Mutating a minibinder against an HNH nuclease

The target is an HNH nuclease from Micrococcales, possibly a single domain of the protein.

Target sequence: MASDPRRANSTKRDRLKRRVWREENVCHLCGQWVDKRLPRYLPGSPTLDELVPISFGGSPFERENVRLCHFWCNRVRGTSPVSMARERLTNPPPRFGADGQRISTELEPVSSRSWLG

Starting binder sequence: PISKEEFEKIAVALYELFKEYGLIKNEKDKEEFIDDLVKDMRKKGEIESDEDAAEHKEVARRALAQ

Predicted structure:
């Protein structure tokens, strides 16, 4: 049964997403664990990243062209080469909390934020 | 599809992180950030028309101007 191309493509992307999420556990750019339980579009949330970007002719539907990624890492990469994105995102890799937010590597100085009471 | 409210929250959060990483140095970088985010949302099927894209860009522009 023929269907709307946009709907057919959405179904293919959903199947591919489920397959990638089942088969992969770390972000291919930064190397850190990806929590697949997070709601969409938090910095730590899972997303798909294309090895060859669509703008350069890569297919968004081929398993060999997609990898698991954090949403933040995917946005930092944009369409840049994977090697460049990995260098940027492993020195140091980002950290994400259970709430899906990026954890700053800078801590507030204890002396300037001492306990009250 | 993504609501304007949800998109606004995403844009603000990512923008602050992009600034922290030194990726936003001027107004041109800010506009490119907005354009790239909207393109990503179109790729993901969250923004579906040119009109919807223009509305989401304006939401981001207003939110990031403050």
């Amino acid at each position: 049964m023929a269907s709307d191309p946009r709907r057919a493509n959405s179904t293919k992307r959903d199947r591919l997403k489920r397959r990638v999420w089942r088969e992969e556990n770390v972000c291919h750019l930064c190397g850190q664990w990806v929590d697949k339980r997070l709601p969409r579009y938090l910095p730590g949330s899972p997303t798909l990243d294309e090895l060859v970007p669509i703008s350069f002719g890569g297919s968004p539907f081929e398993r060999e062209n997609v990898r698991l990624c954090h949403f933040w890492c995917n946005r930092v990469r944009g369409t840049s080469p994977v090697s460049m994105a990995r260098e940027r995102l492993t020195n140091p890799p980002p950290r994400f909390g259970a709430d899906g937010q990026r954890i700053s590597t800078e801590l507030e100085p204890v002396s300037s934020r001492s306990w009250l009471g | 599809p993504i609501s304007k409210e949800e998109f606004e929250k995403i844009a603000v959060a990512l923008y602050e992180l992009f600034k922290e990483y030194g990726l936003i140095k001027n107004e041109k970088d800010k506009e490119e950030f907005i354009d790239d985010l909207v393109k990503d949302m179109r790729k993901k099927g969250e923004i579906e028309s040119d009109e919807d894209a223009a509305e989401h860009k304006e939401v981001a522009r207003r939110a990031l101007a403050q």

All structures and binding effects described here are computed predictions, not measurements.

Step 1 makes the mutation D36->S in the binder's second helix, and the predicted effect is positive. The aspartate only grazes the target's R75, whereas the serine hydrogen-bonds to it, including through the backbone. A small polar group that reaches its partner seems more useful here than a charge that hardly does. This variant becomes the baseline.

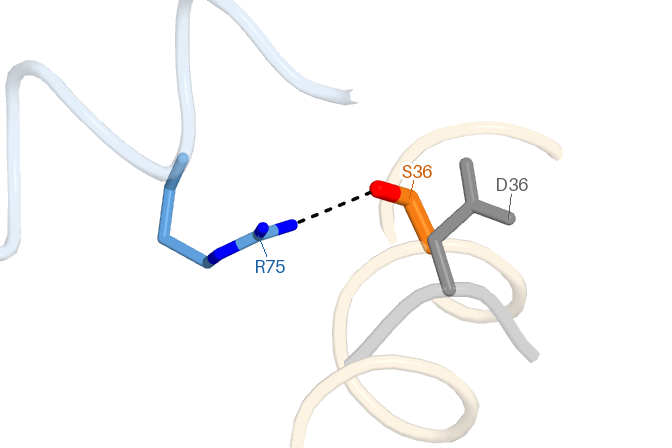
D36->S beside the target's R75, with the old side chain in gray, the new one in orange and target residues in blue. Dashes in these pictures mark polar contacts in a single prediction; the text follows the consensus of the predictions, so the two can differ.

Step 2 tries E20->S + K44->V, with a strongly negative predicted effect. In the baseline, E20 forms a salt bridge with the target's R102, and K44 lies against the target's Y41. Serine has no charge and valine has little reach, so either could be costly, but the variant cannot be placed reliably enough to tell. The baseline stays.

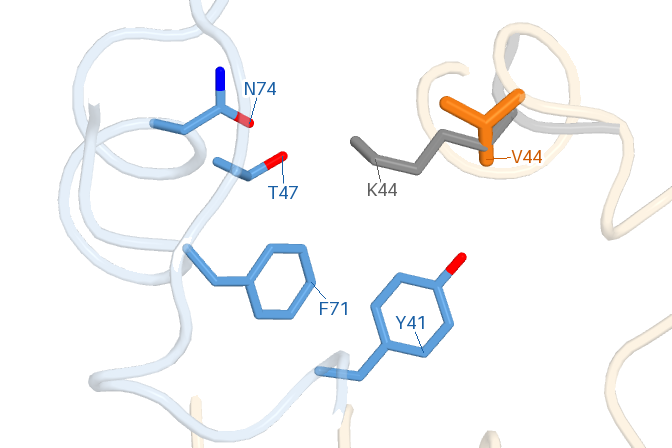
K44->V, overlaid on the baseline pose, near the target's Y41, T47, F71 and N74.

For step 3, L23->E + D40->E, the predicted effect is strongly negative, and no dependable complex emerges. The binder's loop residue L23 normally touches the target's V76, a nonpolar partner poorly suited to glutamate. D40, in the second helix, pairs with the target's R75, and a longer acid might misplace that charge. Neither mutation is kept.

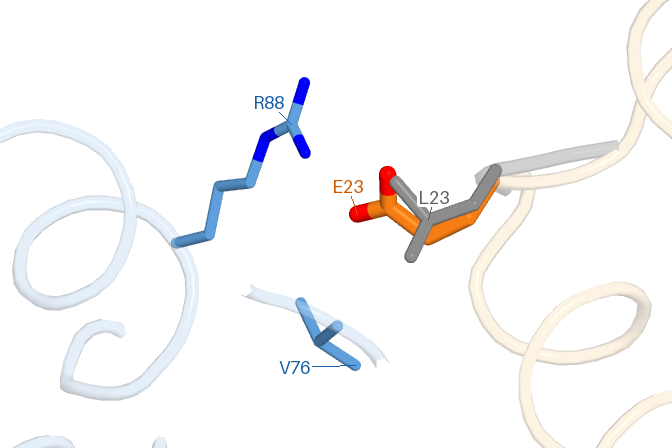
L23->E, superimposed on the baseline pose, with the target's V76 and R88.

Step 4 introduces L23->F + M41->F, and the predicted effect is positive. Where leucine reached only the target's V76, F23 also meets W72 and R88. F41 keeps the methionine's partners, the target's Y41 and F71. Nearby, the binder's L14 gains the target's P43 and a backbone hydrogen bond with W72 but leaves R75, while the binder's I10 leaves F71. Broad rings plausibly suit these aromatic patches, though the credit cannot be divided. Both mutations enter the baseline.

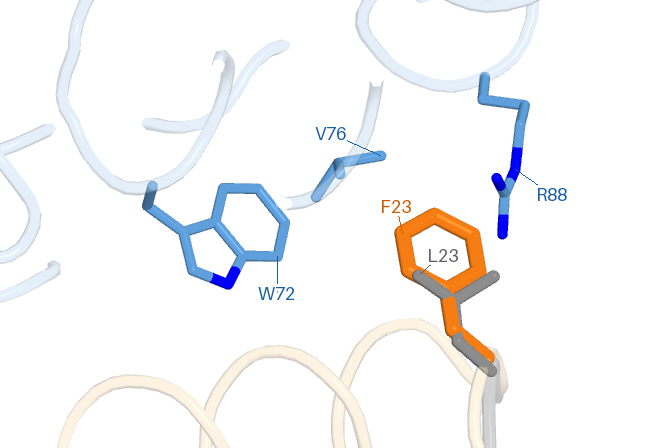
L23->F alongside the target's W72, V76 and R88.

In step 5, L14->E in the first helix has a strongly negative predicted effect. Leucine sits against the target's P43, F71 and W72. Glutamate stays by W72 and forms a salt bridge with R75, which the binder's L37 now touches too, but it gives up P43, F71 and the backbone hydrogen bond. In this setting, the new charge pair apparently does not repay the lost contacts, and L14 stays.

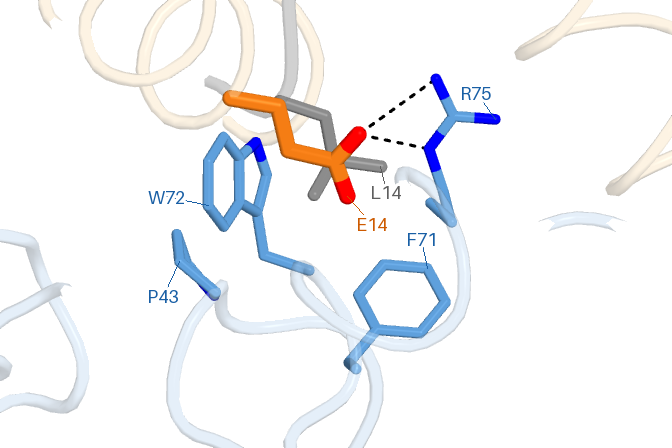
L14->E among the target's P43, F71, W72 and R75.

Step 6 combines E6->D + I10->V + K44->E, and the predicted effect is negative. Binder position 6 has no lasting contact either way, and V10 keeps the target's Y41 while adding F71. E44 leaves Y41 for salt bridges with the target's R13 and K17. The binder also repositions: its Y21 engages the target's R102, but its E20 loses that arginine, and its L14 trades P43 and the W72 hydrogen bond for R75. These losses may outweigh the gains. The baseline is unchanged.

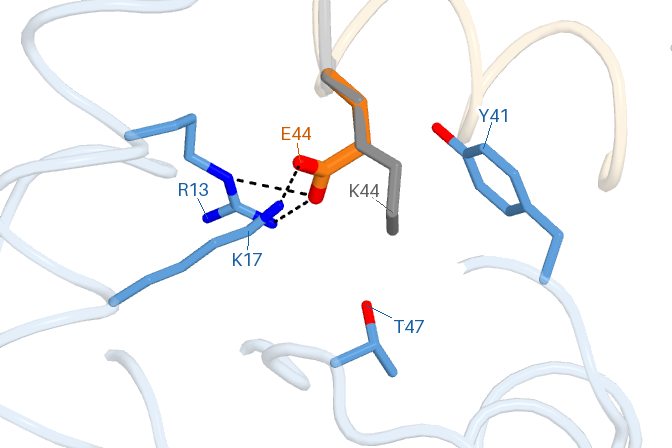
K44->E, with the old binder overlaid on the new pose, near the target's R13, K17, Y41 and T47.

With L17->M + F23->I + K43->Q in step 7, the predicted effect is strongly negative. M17 keeps the leucine's contacts with the target's P43, W72 and R102 and adds F96. However, I23 holds only V76, letting go of W72 and R88, and neutral Q43 loses the lysine's salt bridge with the target's E50. The binder's L14 also loses its hydrogen bond with W72. The missing ring and charge are both plausible causes, and the variant is dropped.

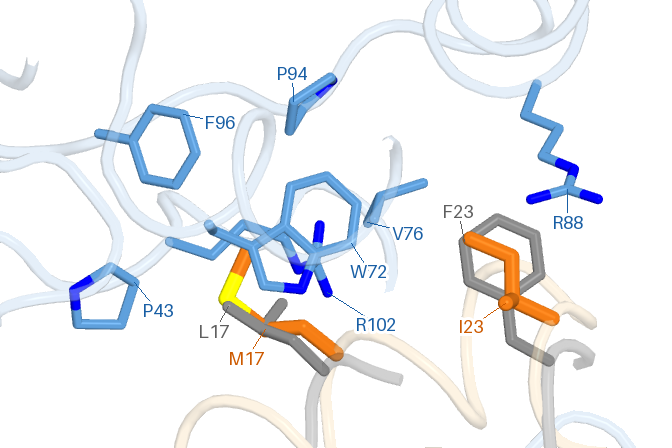
L17->M + F23->I with the target's P43, W72, V76, R88, F96 and R102.

Step 8 tests I2->D + F18->I + E46->M. The predicted effect is strongly negative, and the binder's placement is uncertain. In the baseline, I2 only brushes the target's Y41, but F18 nestles against W72, R75 and V76, and the loop residue E46 makes a salt bridge with R40 and a hydrogen bond with Y41. Isoleucine offers less surface than the ring, and methionine cannot replace those polar bonds, so either may matter. Nothing carries forward.

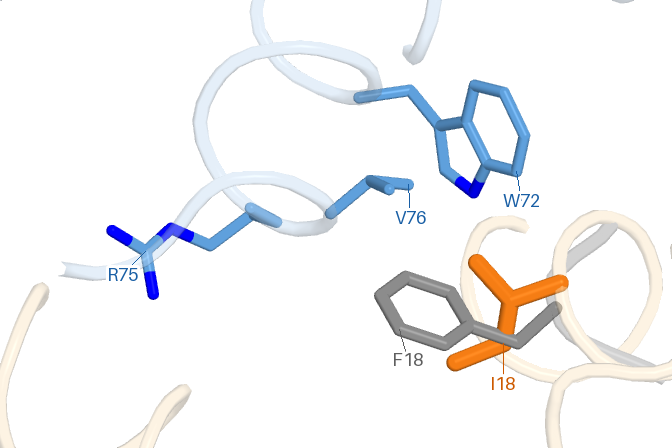
F18->I, overlaid on the baseline pose, beside the target's W72, R75 and V76.

A13->M + D40->N + F41->T, in step 9, gives a strongly negative predicted effect and no trustworthy binding mode. The binder's small A13 lies against the target's P43, where methionine might be crowded. N40 lacks the charge that pairs with the target's R75, and T41 lacks the ring that covers the target's Y41 and F71. Any of these could explain the result, and the baseline stands.

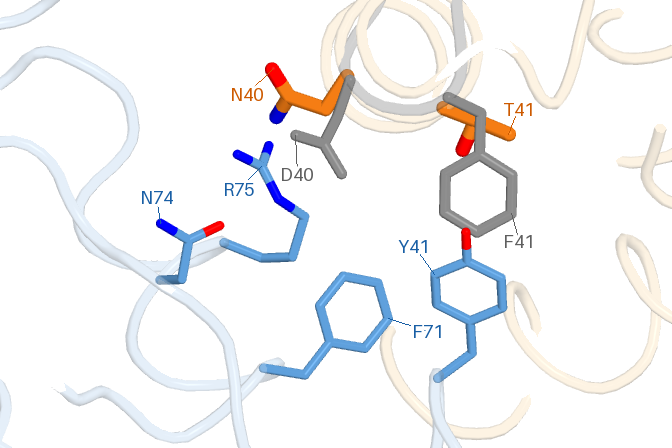
D40->N + F41->T, placed on the baseline pose, with the target's Y41, F71, N74 and R75.

Step 10 makes L17->F + F23->R, for which the predicted effect is strongly negative. The model finds no convincing arrangement, so only the old contacts offer clues. L17 fits among the target's P43, W72 and R102, perhaps too snugly for a ring. R23 would bring a positive charge close to the target's R88, where phenylalanine supplied a nonpolar face. Both mutations are discarded.

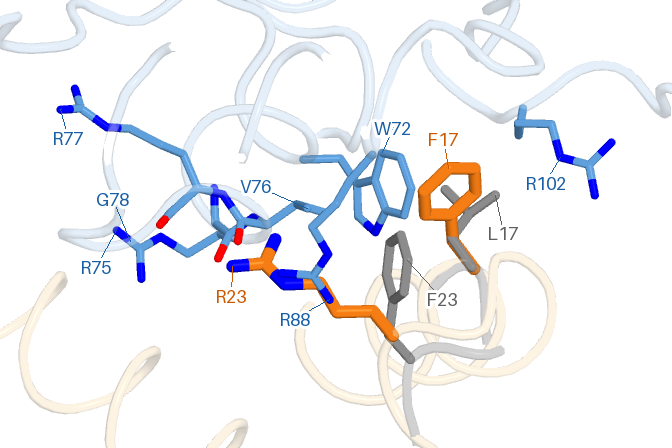
F23->R + L17->F, superimposed on the baseline pose, near the target's W72, V76, R88 and R102.

Step 11 joins L14->E + K39->R + K44->E, and the predicted effect is positive. E14 exchanges the target's P43, F71 and W72 for a salt bridge with R75. E44 leaves Y41 and pairs with the target's R13, K17 and R40, while binder position 39 makes no persistent contact before or after. The binder settles differently, with its Y21 hydrogen-bonding to the target's R102 instead of the P92 backbone, its L37 meeting R75, and its E20 releasing R102.

L14->E was unfavorable alone, and K44->E was part of an unfavorable set in step 6. One reading is that the acids suit this basic surface together, in the adjusted pose, although a role for R39 cannot be excluded. All three mutations join the baseline.

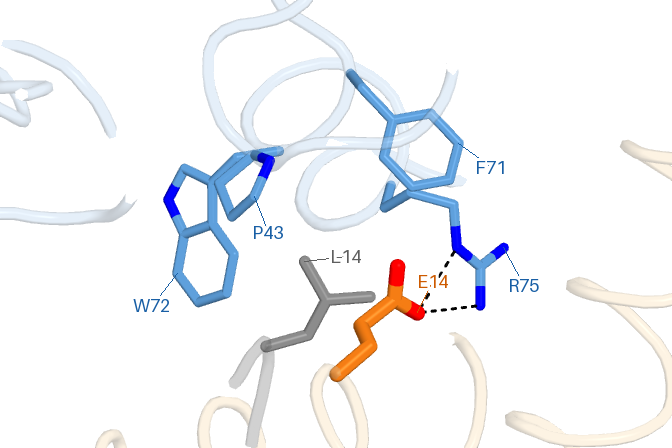
L14->E shown with the target's P43, F71, W72 and R75.

In step 12, I10->E + F41->Y + K43->M has a strongly negative predicted effect, leaving the complex poorly defined. The binder's I10 and F41 both rest on the target's Y41, and the mutations add a charge and a hydroxyl to that largely nonpolar contact. K43 lies along the target's R13, E50 and I54. Methionine would remove its like-charge encounter with R13, but also its salt bridge with E50. The causes cannot be separated, and the baseline remains.

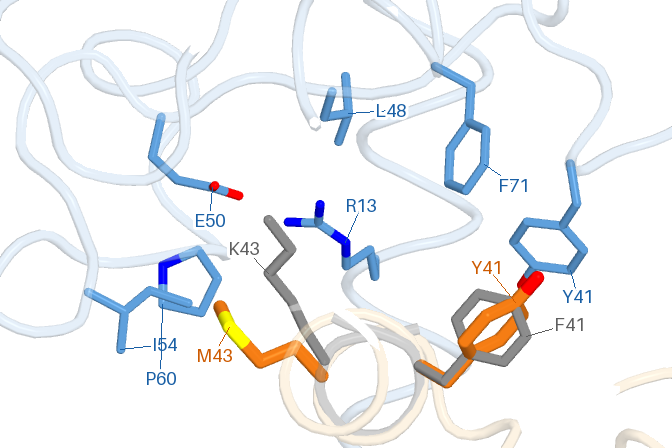
K43->M + F41->Y, overlaid on the baseline pose, near the target's R13, Y41, E50, I54 and F71.

For Y21->Q + E48->R in step 13, the predicted effect is about neutral. Q21 still touches the target's W72 but loses the tyrosine's contact and hydrogen bond with R102. In the binder's loop, R48 gives up the glutamate's salt bridge with the target's R6. The contacts do not explain why this costs so little, but these links appear dispensable. With no gain, the baseline is retained.

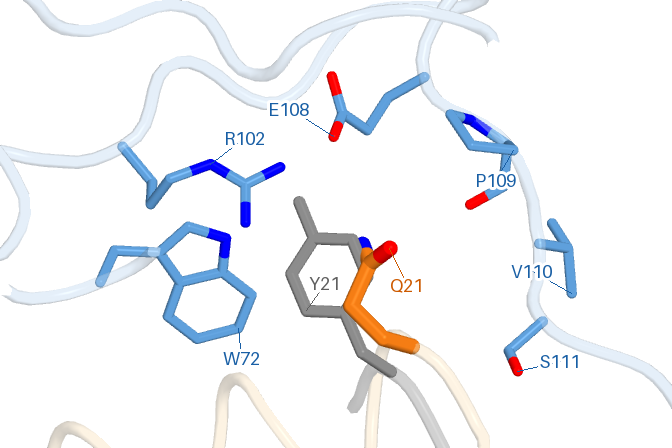
Y21->Q near the target's W72, R102 and V110.

Step 14 alters the second helix with S36->Q + L37->D + D40->E, and the predicted effect is strongly negative. Q36 hydrogen-bonds to the backbone of the target's R75, and D37 adds a salt bridge to that arginine. Yet the binder's E14 and position 40 both lose their salt bridges with R75, E40 bonding to the target's N74 instead, and the binder's F41 parts from F71. The arrangement around R75 seems to matter more than the supply of acids. The variant is set aside.

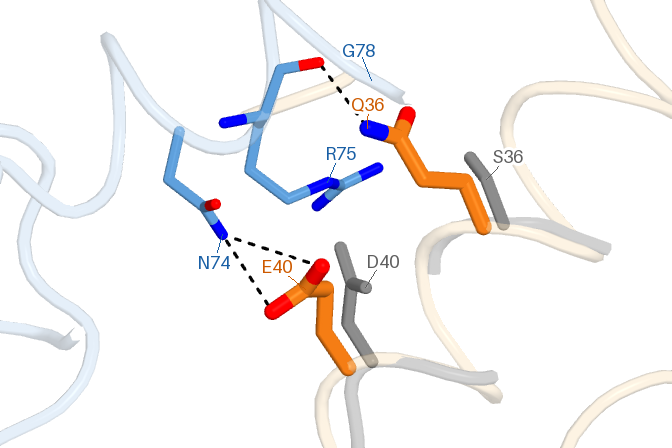
S36->Q + D40->E around the target's N74, R75 and G78.

The predicted effect of step 15, E14->A + F18->L, is strongly negative. Alanine is short and uncharged, and it loses the target's R75. L18 keeps the ring's partners, the target's W72, R75 and V76, though with a smaller side chain. The binder's L37 picks up the target's F71 as F41 loses it, and the binder's E46 no longer lies against Y41. The lost salt bridge and a looser fit may both contribute. E14 and F18 stay.

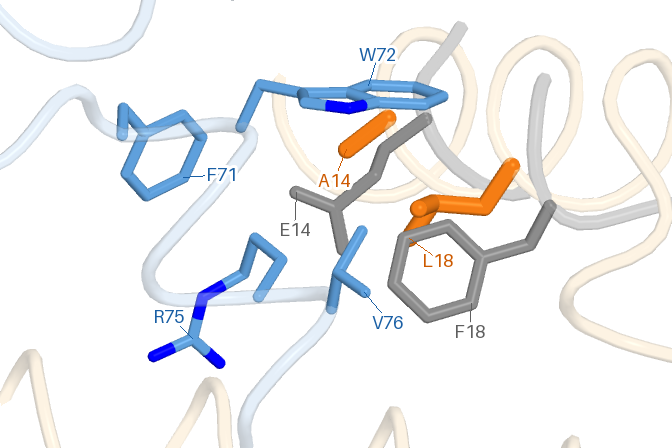
F18->L + E14->A with the target's F71, W72, R75 and V76.

Step 16 tries L17->I + E44->K, giving a strongly negative predicted effect and no reliable placement. Restoring lysine puts a positive charge where glutamate paired with the target's R13, K17 and R40. Earlier baselines tolerated that lysine, so any penalty probably depends on the mutations made since. Isoleucine's branching could also disturb the fit of binder position 17 against the target's W72. Neither mutation is adopted.

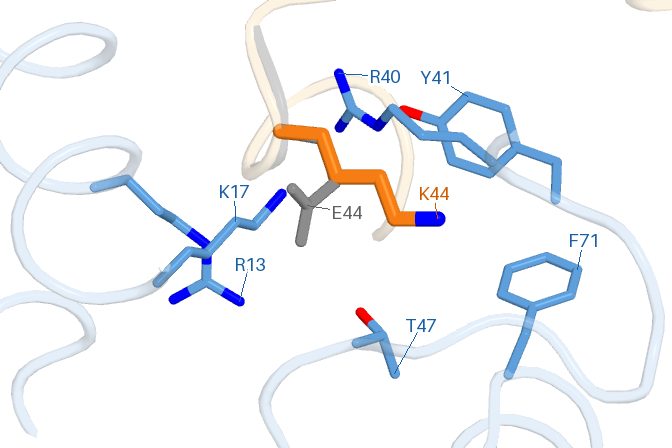
E44->K, superimposed on the baseline pose, near the target's R13, K17, R40 and Y41.

The best design overall is the baseline from step 11, carrying L14->E + L23->F + D36->S + K39->R + M41->F + K44->E. Its predicted binding is much better than that of the starting design, and its interface is modelled with confidence.

Final binder sequence: PISKEEFEKIAVAEYELFKEYGFIKNEKDKEEFIDSLVRDFRKEGEIESDEDAAEHKEVARRALAQ

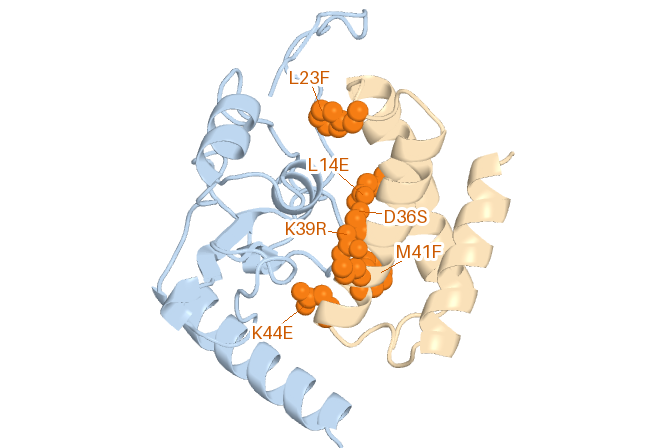
The whole final complex, with the target in pale blue, the binder in pale orange and side chains that differ from the start as orange spheres.

Against this target, the predictions favor nonpolar contacts bordered by well-placed acids. The target's W72 and V76 are covered by aromatic rings at binder positions 18 and 23, with the binder's L17 also against W72. The target's Y41 and F71 take phenylalanine at binder position 41, supported by I10. The target's R75 is held by the binder's E14, S36, L37 and D40, which combine negative charge, a small hydroxyl and a nonpolar surface.

Beyond that core, the predictions favor glutamate at binder position 44, facing the target's R13, K17 and R40, but its benefit and that of E14 appear only in combination. They also favor keeping the binder's E46 for the target's R40 and Y41, and its K43 for the target's E50. Binder positions 21 and 48 look more forgiving.

The changes to avoid, judging mostly from mutations tested in groups, are shrinking the binder's rings at 18, 23 and 41, placing charges at 10 or 23, lengthening or neutralizing D40, and undoing either E14 or E44 once both are present. An added salt bridge is no guarantee of better predicted binding when it displaces the contacts around it.